User: The target is a glyoxalase/bleomycin resistance protein/dioxygenase from the Terrabacteria group, and the binder is a 70-residue miniprotein.
Target sequence: MSHPVVHWEITGKNGAQLQEFYAQLFDWQINADNPYQYGRVDTRSDQGINGGIATANEPTNRVTIYVQVADLQATLDKAESLGGKTLMPPMEIPGAVTMALFSDPDGNVTGLIKG
Starting binder, the first template: SSDDEELFGMALLFAANIAINPDSPDYKKNYEYFKDVLEDLLERAEEEGDEESEEKLEELIEEVEEEINQ

Structure prediction before any mutation:
């Protein structure tokens, strides 16, 4: 039973500045042509993981990984037994994703995607 | 398709913004952004004839509207 990282996000106060920084640094292809200026990132490789870079309405910058798991609630329960905290219980967003969020013992936010 | 990947990423982002910042003075704006993405998903479900997703999305949008309107 494997639990791969399948998506990641980098967010901050100025998503456009972050998009420009990473595109220039790593030659990533970033498409933010949408009403929310959400930057879809293609790292231009068949290996590795694509992600997103955007503005988030929150006080701190964040780098978040999303791990694919079969059972969201079981994973959250285990995370809590290990010292983590549930931030968002399992939520189905029809047509898009079923997801959850937790923080680890040091407060890093980590995402889960049902797969 | 790229439209599916955009809605996926935006759904993740806006749901996370709500969950991480539950006491934000901007909580209505956070819910409004989430509602906008749900409405785009509903339009896609309607175009595809996906009645199960339509019903679930309509219910979820109603819940979000209650949060916006208190």
């Amino acid at each position: 039973m494997s639990h791969p990282v399948v998506h990641w996000e980098i967010t901050g106060k100025n998503g456009a500045q972050l998009q420009e920084f990473y595109a220039q640094l790593f030659d990533w292809q970033i498409n933010a042509d949408n009403p929310y200026q959400y930057g879809r990132v293609d790292t231009r490789s068949d290996q590795g993981i694509n992600g997103g870079i955007a503005t988030a309405n929150e006080p701190t910058n964040r780098v978040t990984i999303y791990v694919q798991v079969a059972d969201l609630q079981a994973t959250l329960d285990k995370a809590e037994s290990l010292g983590g905290k549930t931030l968002m219980p399992p939520m189905e967003i029809p047509g898009a994703v079923t997801m959850a969020l937790f923080s680890d013992p040091d407060g890093n936010v980590t995402g889960l995607i049902k797969g | 398709s790229s439209d599916d990947e955009e809605l996926f990423g935006m759904a993740l982002l806006f749901a996370a913004n709500i969950a991480i910042n539950p006491d934000s003075p901007d909580y209505k704006k956070n819910y409004e952004y989430f509602k906008d993405v749900l409405e785009d998903l509903l339009e896609r479900a309607e175009e595809e004839g996906d009645e199960e997703s339509e019903e679930k999305l309509e219910e979820l949008i109603e819940e979000v509207e209650e949060e916006i309107n208190q």
Everything said here about structure or binding is computed, and none of it has been measured. The first candidate carries S2A, E6P and L38D. In the template, S2 and E6 sit on helix 1, where S2 grazes the target's R40 and E6 rests against N34 and R40. L38, on helix 2, lies lightly near I93. What happens?

Expert: Predicted affinity falls sharply, and the template stays as it is. The model gives no placement reliable enough to read new contacts from. Proline is a poor fit inside a helix, so E6P may disturb helix 1, but the three changes came together and can't be separated.

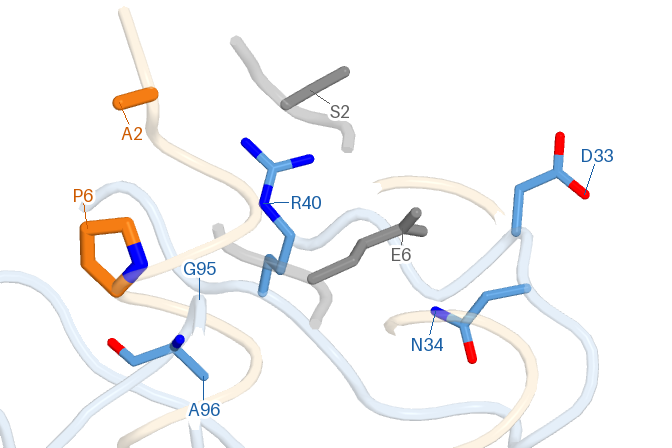
E6P and S2A laid onto the earlier pose, near the target's N34 and R40, with old side chains gray, new ones orange and target residues blue. Here and below, any dashes link polar atoms that lie close in one sampled model; only those that persist from model to model count as bonds in the text.

User: Now take E6K, S53G and K56L. E6 still lies against N34 and R40. On helix 3, S53 skims P94, while K56 lies along E92 and P94 and forms a salt bridge with E92.

Expert: This candidate also underperforms in silico by a wide margin, so the template is kept. Again there is no dependable pose. One plausible factor is charge: E6K sets a positive side chain near the target's positive R40, and K56L removes the partner of E92.

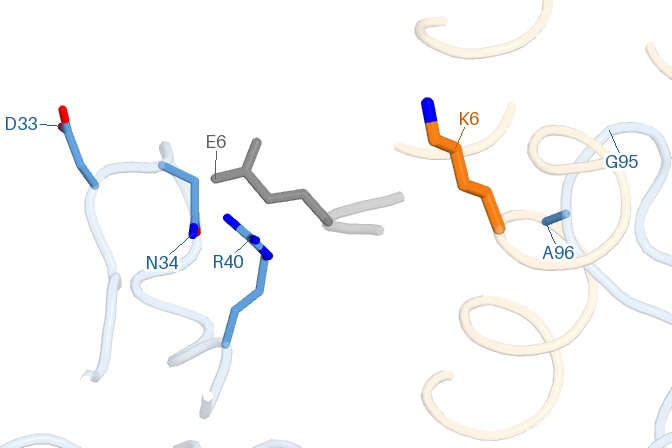
E6K laid onto the earlier pose, near the target's N34 and R40.

User: What about Y33G with D36E, both on helix 2? Y33 makes slight contact with the target's Y36, and D36 rests against that same tyrosine.

Expert: The pair is predicted to improve binding, and both changes enter the template. G33 no longer reaches the target. E36 stays against Y36, and its backbone now hydrogen-bonds to that residue. On helix 1, L7 gains contact with Y36, while L13 trades Y38 for T11 and A56 and F14 loses Y36. D36E keeps the negative charge on a slightly longer side chain, but the contacts don't show which change matters.

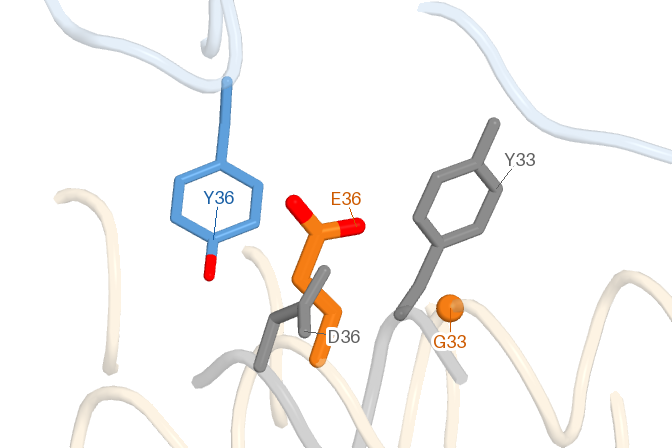
D36E and Y33G beside the target's Y36.

User: Next come E6D, L12I and L13F on helix 1. E6 now touches only N34. L12 is buried among H7, Y66, V97, M99 and I113, and L13 meets T11 and A56.

Expert: Predicted affinity is essentially unchanged, so the template stays. D6 forms a salt bridge with R40, and F13 spreads over E9, T11, Y38, A54 and T55. Against that, I12 keeps only H7, Y66 and M99, and F8 loses I113. The gains and losses may simply offset each other.

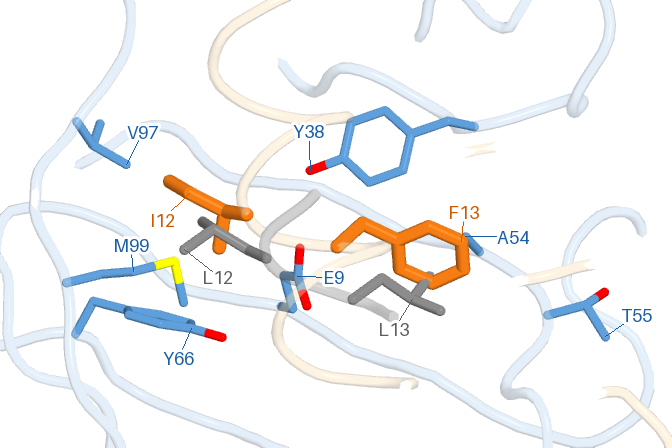
L12I and L13F among the target's Y38, A54, T55, Y66 and M99.

User: Consider N17Y, I20W and N21F, where helix 1 runs into the following loop. N17 hydrogen-bonds to R62 and to the backbone of N57, and touches P59. I20 sits on P59, R62 and V109, and N21 on P59.

Expert: A large predicted loss; the template holds. Y17 hydrogen-bonds to the backbone of T55 and A56, W20 keeps R62 and V109, and F21 moves to E58. Elsewhere, L7 loses Y36 and L13 loses T11 and A56. Three larger aromatic side chains arriving at once may crowd this end of the helix, though the trio can't show which one is at fault.

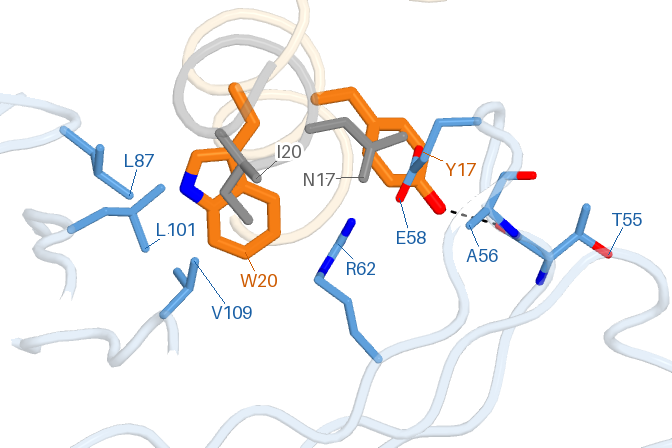
N17Y and I20W near the target's T55, A56, R62 and V109.

User: And F8I with N17Q? F8 fills a nonpolar area formed by H7, V97 and I113, and N17 has the contacts just described.

Expert: Predicted affinity barely moves, and neither change is kept. I8 touches only A96. Q17 still hydrogen-bonds to the backbone of N57 and lies against A56 and N57, but it gives up R62. L12 also loses H7 and I113. The thinner contacts would suggest a loss, so they don't explain the level result.

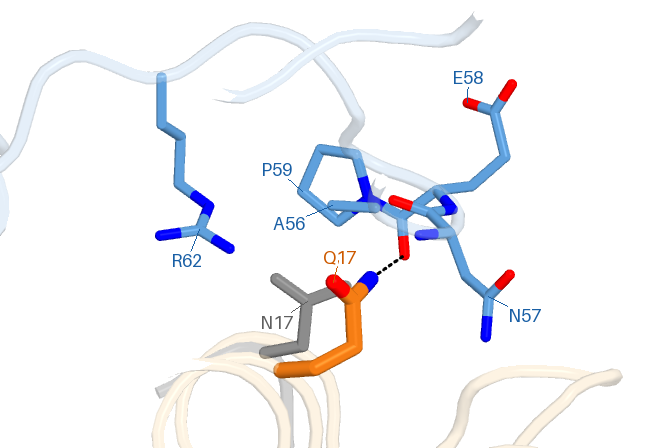
N17Q near the target's A56, N57 and R62.

User: Try M10L, L12I and L13Y. M10 lies on the target's Y36 and Y38. L12 has its five neighbors, H7, Y66, V97, M99 and I113, and L13 touches T11 and A56.

Expert: This candidate outperforms the template in silico, and all three changes are carried forward. L10 keeps both tyrosines, and I12 keeps everything but I113. Y13 sits on Y38 and A54 and hydrogen-bonds to the backbone of T55. F14 regains Y36, and E36 now hydrogen-bonds to it. Tyrosine offers both an aromatic face and a polar group, which may suit this spot, but M10L and L12I share the credit.

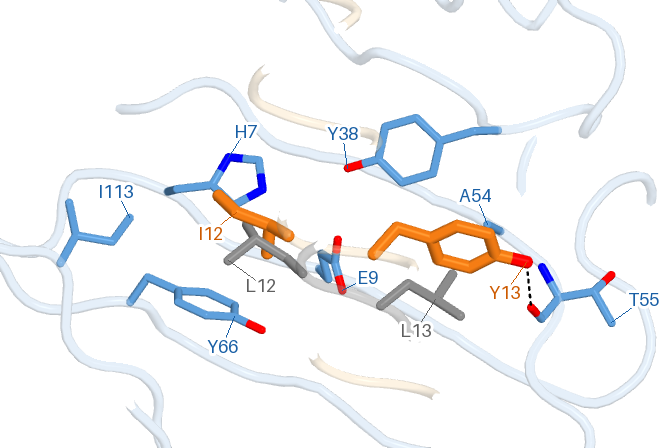
L12I and L13Y among the target's H7, Y38, A54, T55 and Y66.

User: From that template, F8L, Y13L and E36R. F8 touches H7, V97 and I113; Y13 has the contacts you just gave; E36 both touches Y36 and hydrogen-bonds to it.

Expert: Predicted affinity decreases, and the template is unchanged. L8 reaches only A96. L13 still covers Y38 and A54 but can't hydrogen-bond to T55, and R36 rests on Y36 without the hydrogen bond. Losing polar contacts at two positions and aromatic bulk at a third may all contribute.

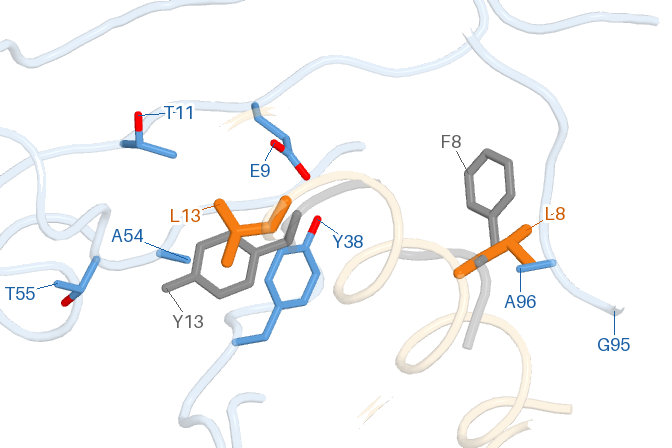
Y13L and F8L near the target's Y38, A54, T55 and A96.

User: How does G9L with Y13M fare? The binder's G9 passes close to the target's E9 and Y38, and Y13 is as before.

Expert: The pair is predicted to impair binding, so the template stays. L9 now presses on H7 and Y38, and M13 on E9 and Y38, without the T55 hydrogen bond. F8 gives up H7 and I113 for A96, and I12 loses H7. The added bulk at position 9 may push its neighbors aside, but Y13M could equally be responsible.

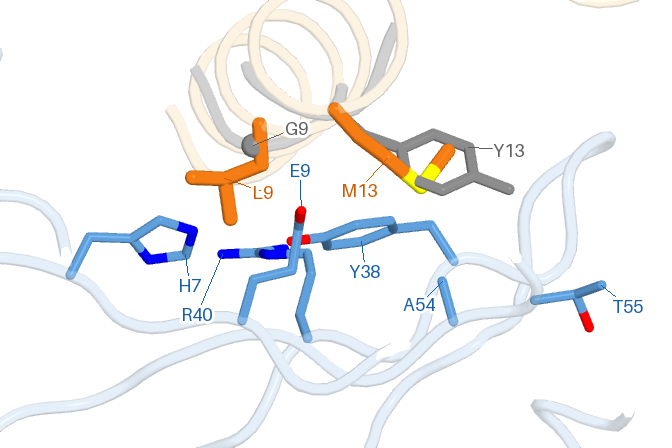
Y13M and G9L near the target's H7, E9, Y38 and T55.

User: Now N21F, D26N and V37I. In the loop after helix 1, N21 touches E58 and hydrogen-bonds to it, and D26 sits on N57. V37, on helix 2, has no lasting contact.

Expert: No real change is predicted, and the template carries on without them. F21 still covers E58 but loses the hydrogen bond. N26 hydrogen-bonds to the backbone of N57, and I37 reaches Y36. One lost polar contact and one new one may roughly balance.

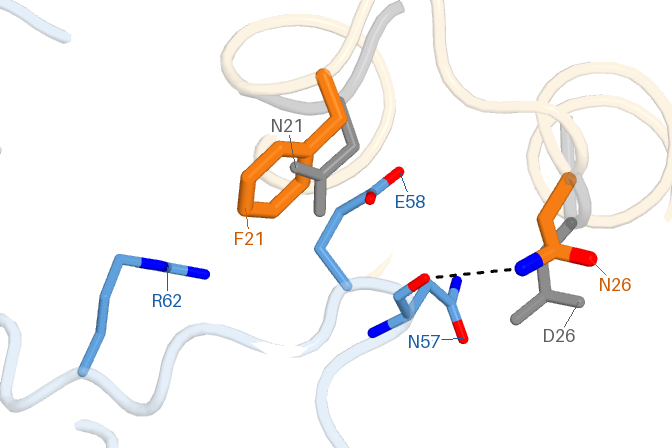
N21F and D26N near the target's N57 and E58.

User: Y13K with E54A: Y13 still has Y38, A54 and the T55 backbone, and E54, on helix 3, touches nothing on the target.

Expert: Predicted affinity falls, and the template remains. K13 stays on Y38 and A54 and hydrogen-bonds to N57 instead of T55. A54 of the binder, like E54, makes no contact. I12 loses V97 and L41 loses G95. Since position 54 is away from the interface, the swap of an aromatic side chain for a charged one is the likelier cause, though not a proven one.

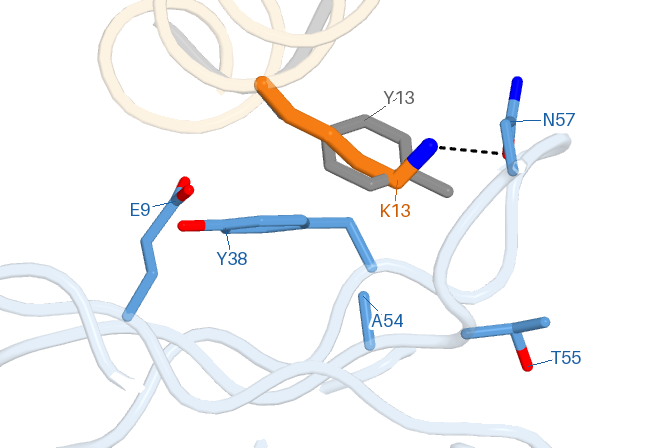
Y13K near the target's Y38, A54, T55 and N57.

User: Y13K again, this time with F14I. F14 lies against the target's Y36.

Expert: A large predicted loss, and the template is kept. K13 holds T11, Y38 and A54 and hydrogen-bonds to N57 and the T55 backbone, so its own contacts look rich. I14, however, makes no steady contact, and F8 leaves H7, V97 and I113 for G95 and A96. Losing the aromatic pairing with Y36 may add to the cost of K13.

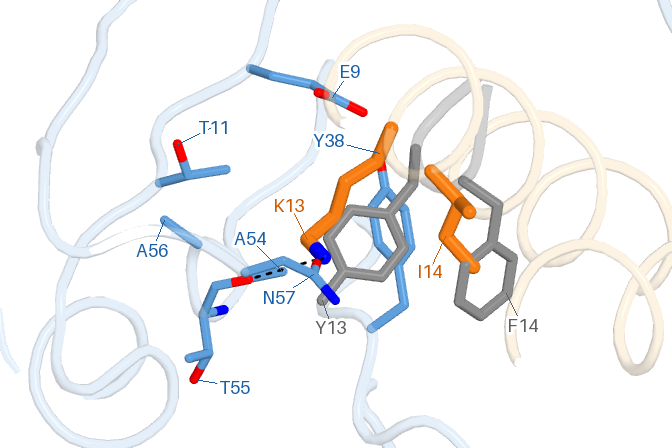
Y13K and F14I near the target's T11, Y38, A54, T55 and N57.

User: What do L7D and L41D do? L7, on helix 1, lightly meets A96. L41, on helix 2, covers G95 and A96.

Expert: Binding is predicted to be badly impaired, and the template doesn't change. D7 gains a salt bridge with R40, but D41 only grazes I93, P94 and A96, and F8 again loses H7 and I113. A charged side chain is poorly suited to a nonpolar surface, which may outweigh the new salt bridge.

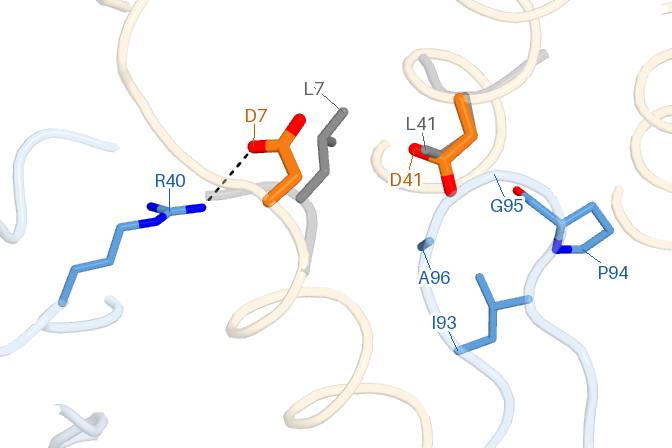
L41D and L7D near the target's R40, P94, G95 and A96.

User: Next, G9W, A16F and F34L. G9 runs close to E9 and Y38, A16 makes light contact with Y66 and L101, and F34, on helix 2, sits on M91 and I93.

Expert: This candidate underperforms in silico, and the template stands. W9 covers H7, Y38 and R40, and F16 covers R62, T64, L101 and V109, while L34 has only a loose hold on M91 and I93. On balance there is more contact, not less, so the listed contacts don't account for the loss. Strain from the added bulk is possible.

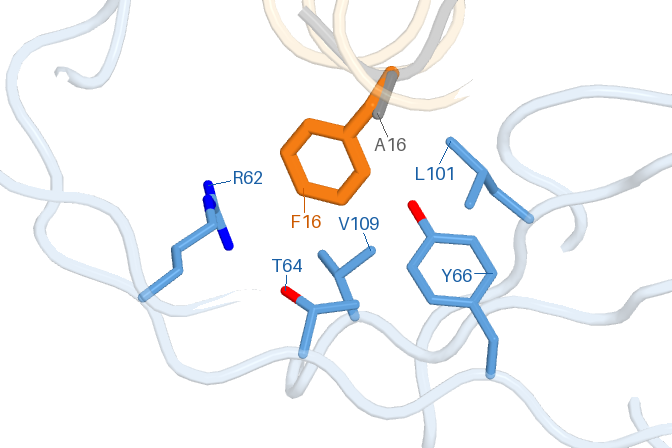
A16F among the target's R62, T64, L101 and V109.

User: And N17L, N21F and V64A? N17 is now only close to R62, N21 has its contact and hydrogen bond with E58, and V64, on helix 3, doesn't touch the target.

Expert: Predicted affinity rises, and all three changes join the template. L17 settles on A56, F21 covers E58, and A64 stays clear of the target. S24 gains a hydrogen bond to E58 and S53 gains P94, while K56 loses its salt bridge with E92 and D26 ends up near the like-charged E58. A nonpolar L17 against A56 is a reasonable match, but the contacts don't single out one change.

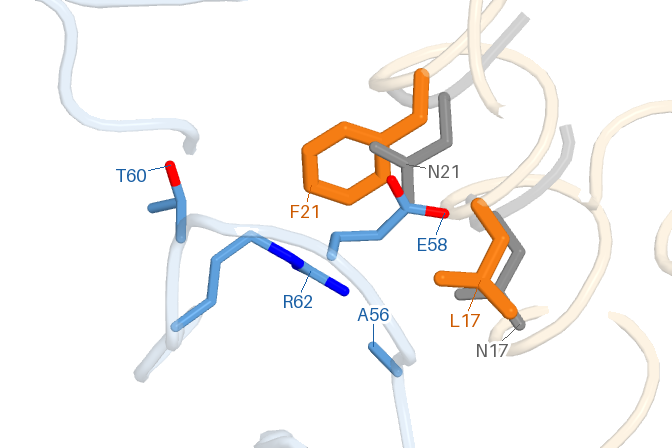
N21F and N17L near the target's A56, E58 and R62.

User: Take I12Q with E36L. I12 is buried among H7, Y66, V97 and M99, and E36 touches Y36 and hydrogen-bonds to it.

Expert: A predicted loss; the template is retained. Q12 hydrogen-bonds to H7, E9, Y38 and Y66 and still touches Y66 and M99, but V97 is gone. L36 stays on Y36 without the hydrogen bond. Burying a polar side chain in a largely nonpolar pocket can cost more than its hydrogen bonds return, which may apply here.

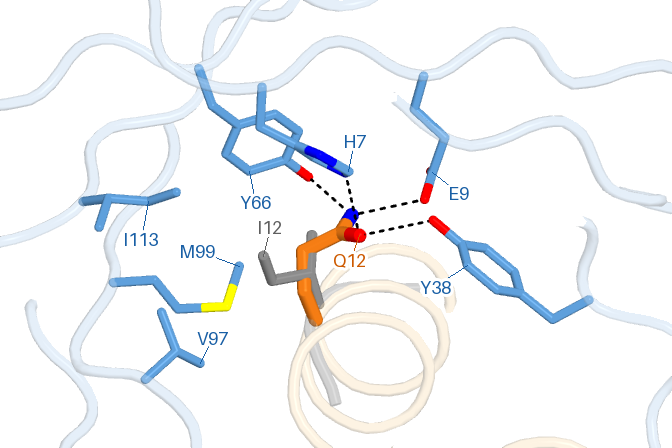
I12Q among the target's H7, E9, Y38, Y66 and M99.

User: Then E6D, Y13K and F21N. E6 lies on R40, Y13 on Y38, A54 and T55 with its backbone hydrogen bond, and F21 on E58.

Expert: Predicted affinity drops steeply, and the template is untouched. The whole binder shifts. D6 hardly reaches R40, K13 keeps Y38 and A54 but loses T55, and N21 only brushes E58 and P59. F8 loses H7, I12 loses V97, and S24 loses E58. Replacing the aromatic Y13 with a charged side chain may be part of it, but the trio can't be split.

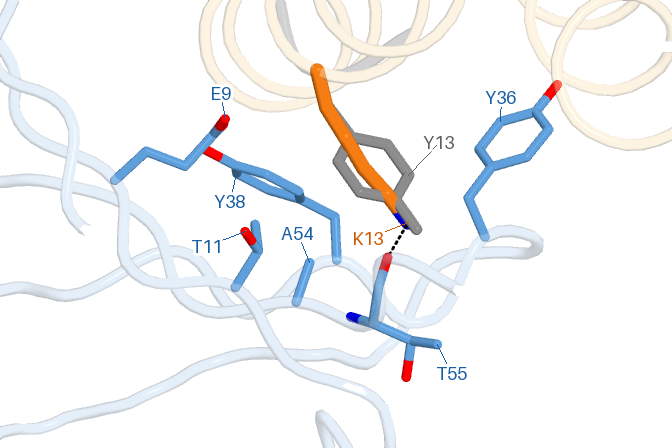
Y13K near the target's Y38, A54 and T55.

User: So which design ends up best?

Expert: The template that took in N17L, N21F and V64A. Relative to the start it carries M10L, L12I, L13Y, N17L, N21F, Y33G, D36E and V64A, and its predicted affinity is far higher.
Best design: SSDDEELFGLAIYFAALIAIFPDSPDYKKNYEGFKEVLEDLLERAEEEGDEESEEKLEELIEEAEEEINQ

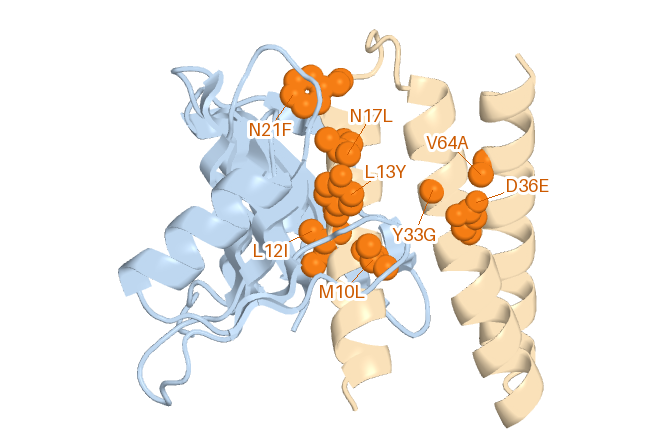
The whole final complex, target pale blue and binder pale orange, with side chains that differ from the start as orange spheres.

User: What does this target want from a binder?

Expert: The predictions favor a nonpolar helix 1 with a few well-placed polar contacts. Position 12 needs a branched nonpolar side chain among H7, Y66, V97 and M99; isoleucine serves, while glutamine appears only in a weaker pair. Position 13 favors tyrosine, over Y38 and A54 and bonded to the T55 backbone. Phenylalanine there came out level in other company, leucine and methionine appear in losing sets, and lysine loses in all three of its combinations.

Phenylalanine looks sensible at 14, against Y36, and at 8, against H7, V97 and I113, though F8I came out level once. Position 17 accepts leucine near A56, and 21 accepts phenylalanine by E58, though both sites also changed in the failed aromatic trio. Keep 9 and 16 small: every bulkier set there loses, even with added contacts.

Near R40, glutamate at position 6 is the safest choice. Aspartate gives mixed results, and proline and lysine appear only in large losses. On helix 2, glutamate at 36 suits Y36 better than the arginine or leucine sets do, F34 suits M91 and I93, and L41 should stay nonpolar over G95 and A96. The salt bridge from K56 to E92 seems dispensable, since the best design lacks it.

Above all, avoid putting charge on the nonpolar patches or crowding the helix with several large side chains at once. Most changes were tried in groups, so these remain leanings, not rules.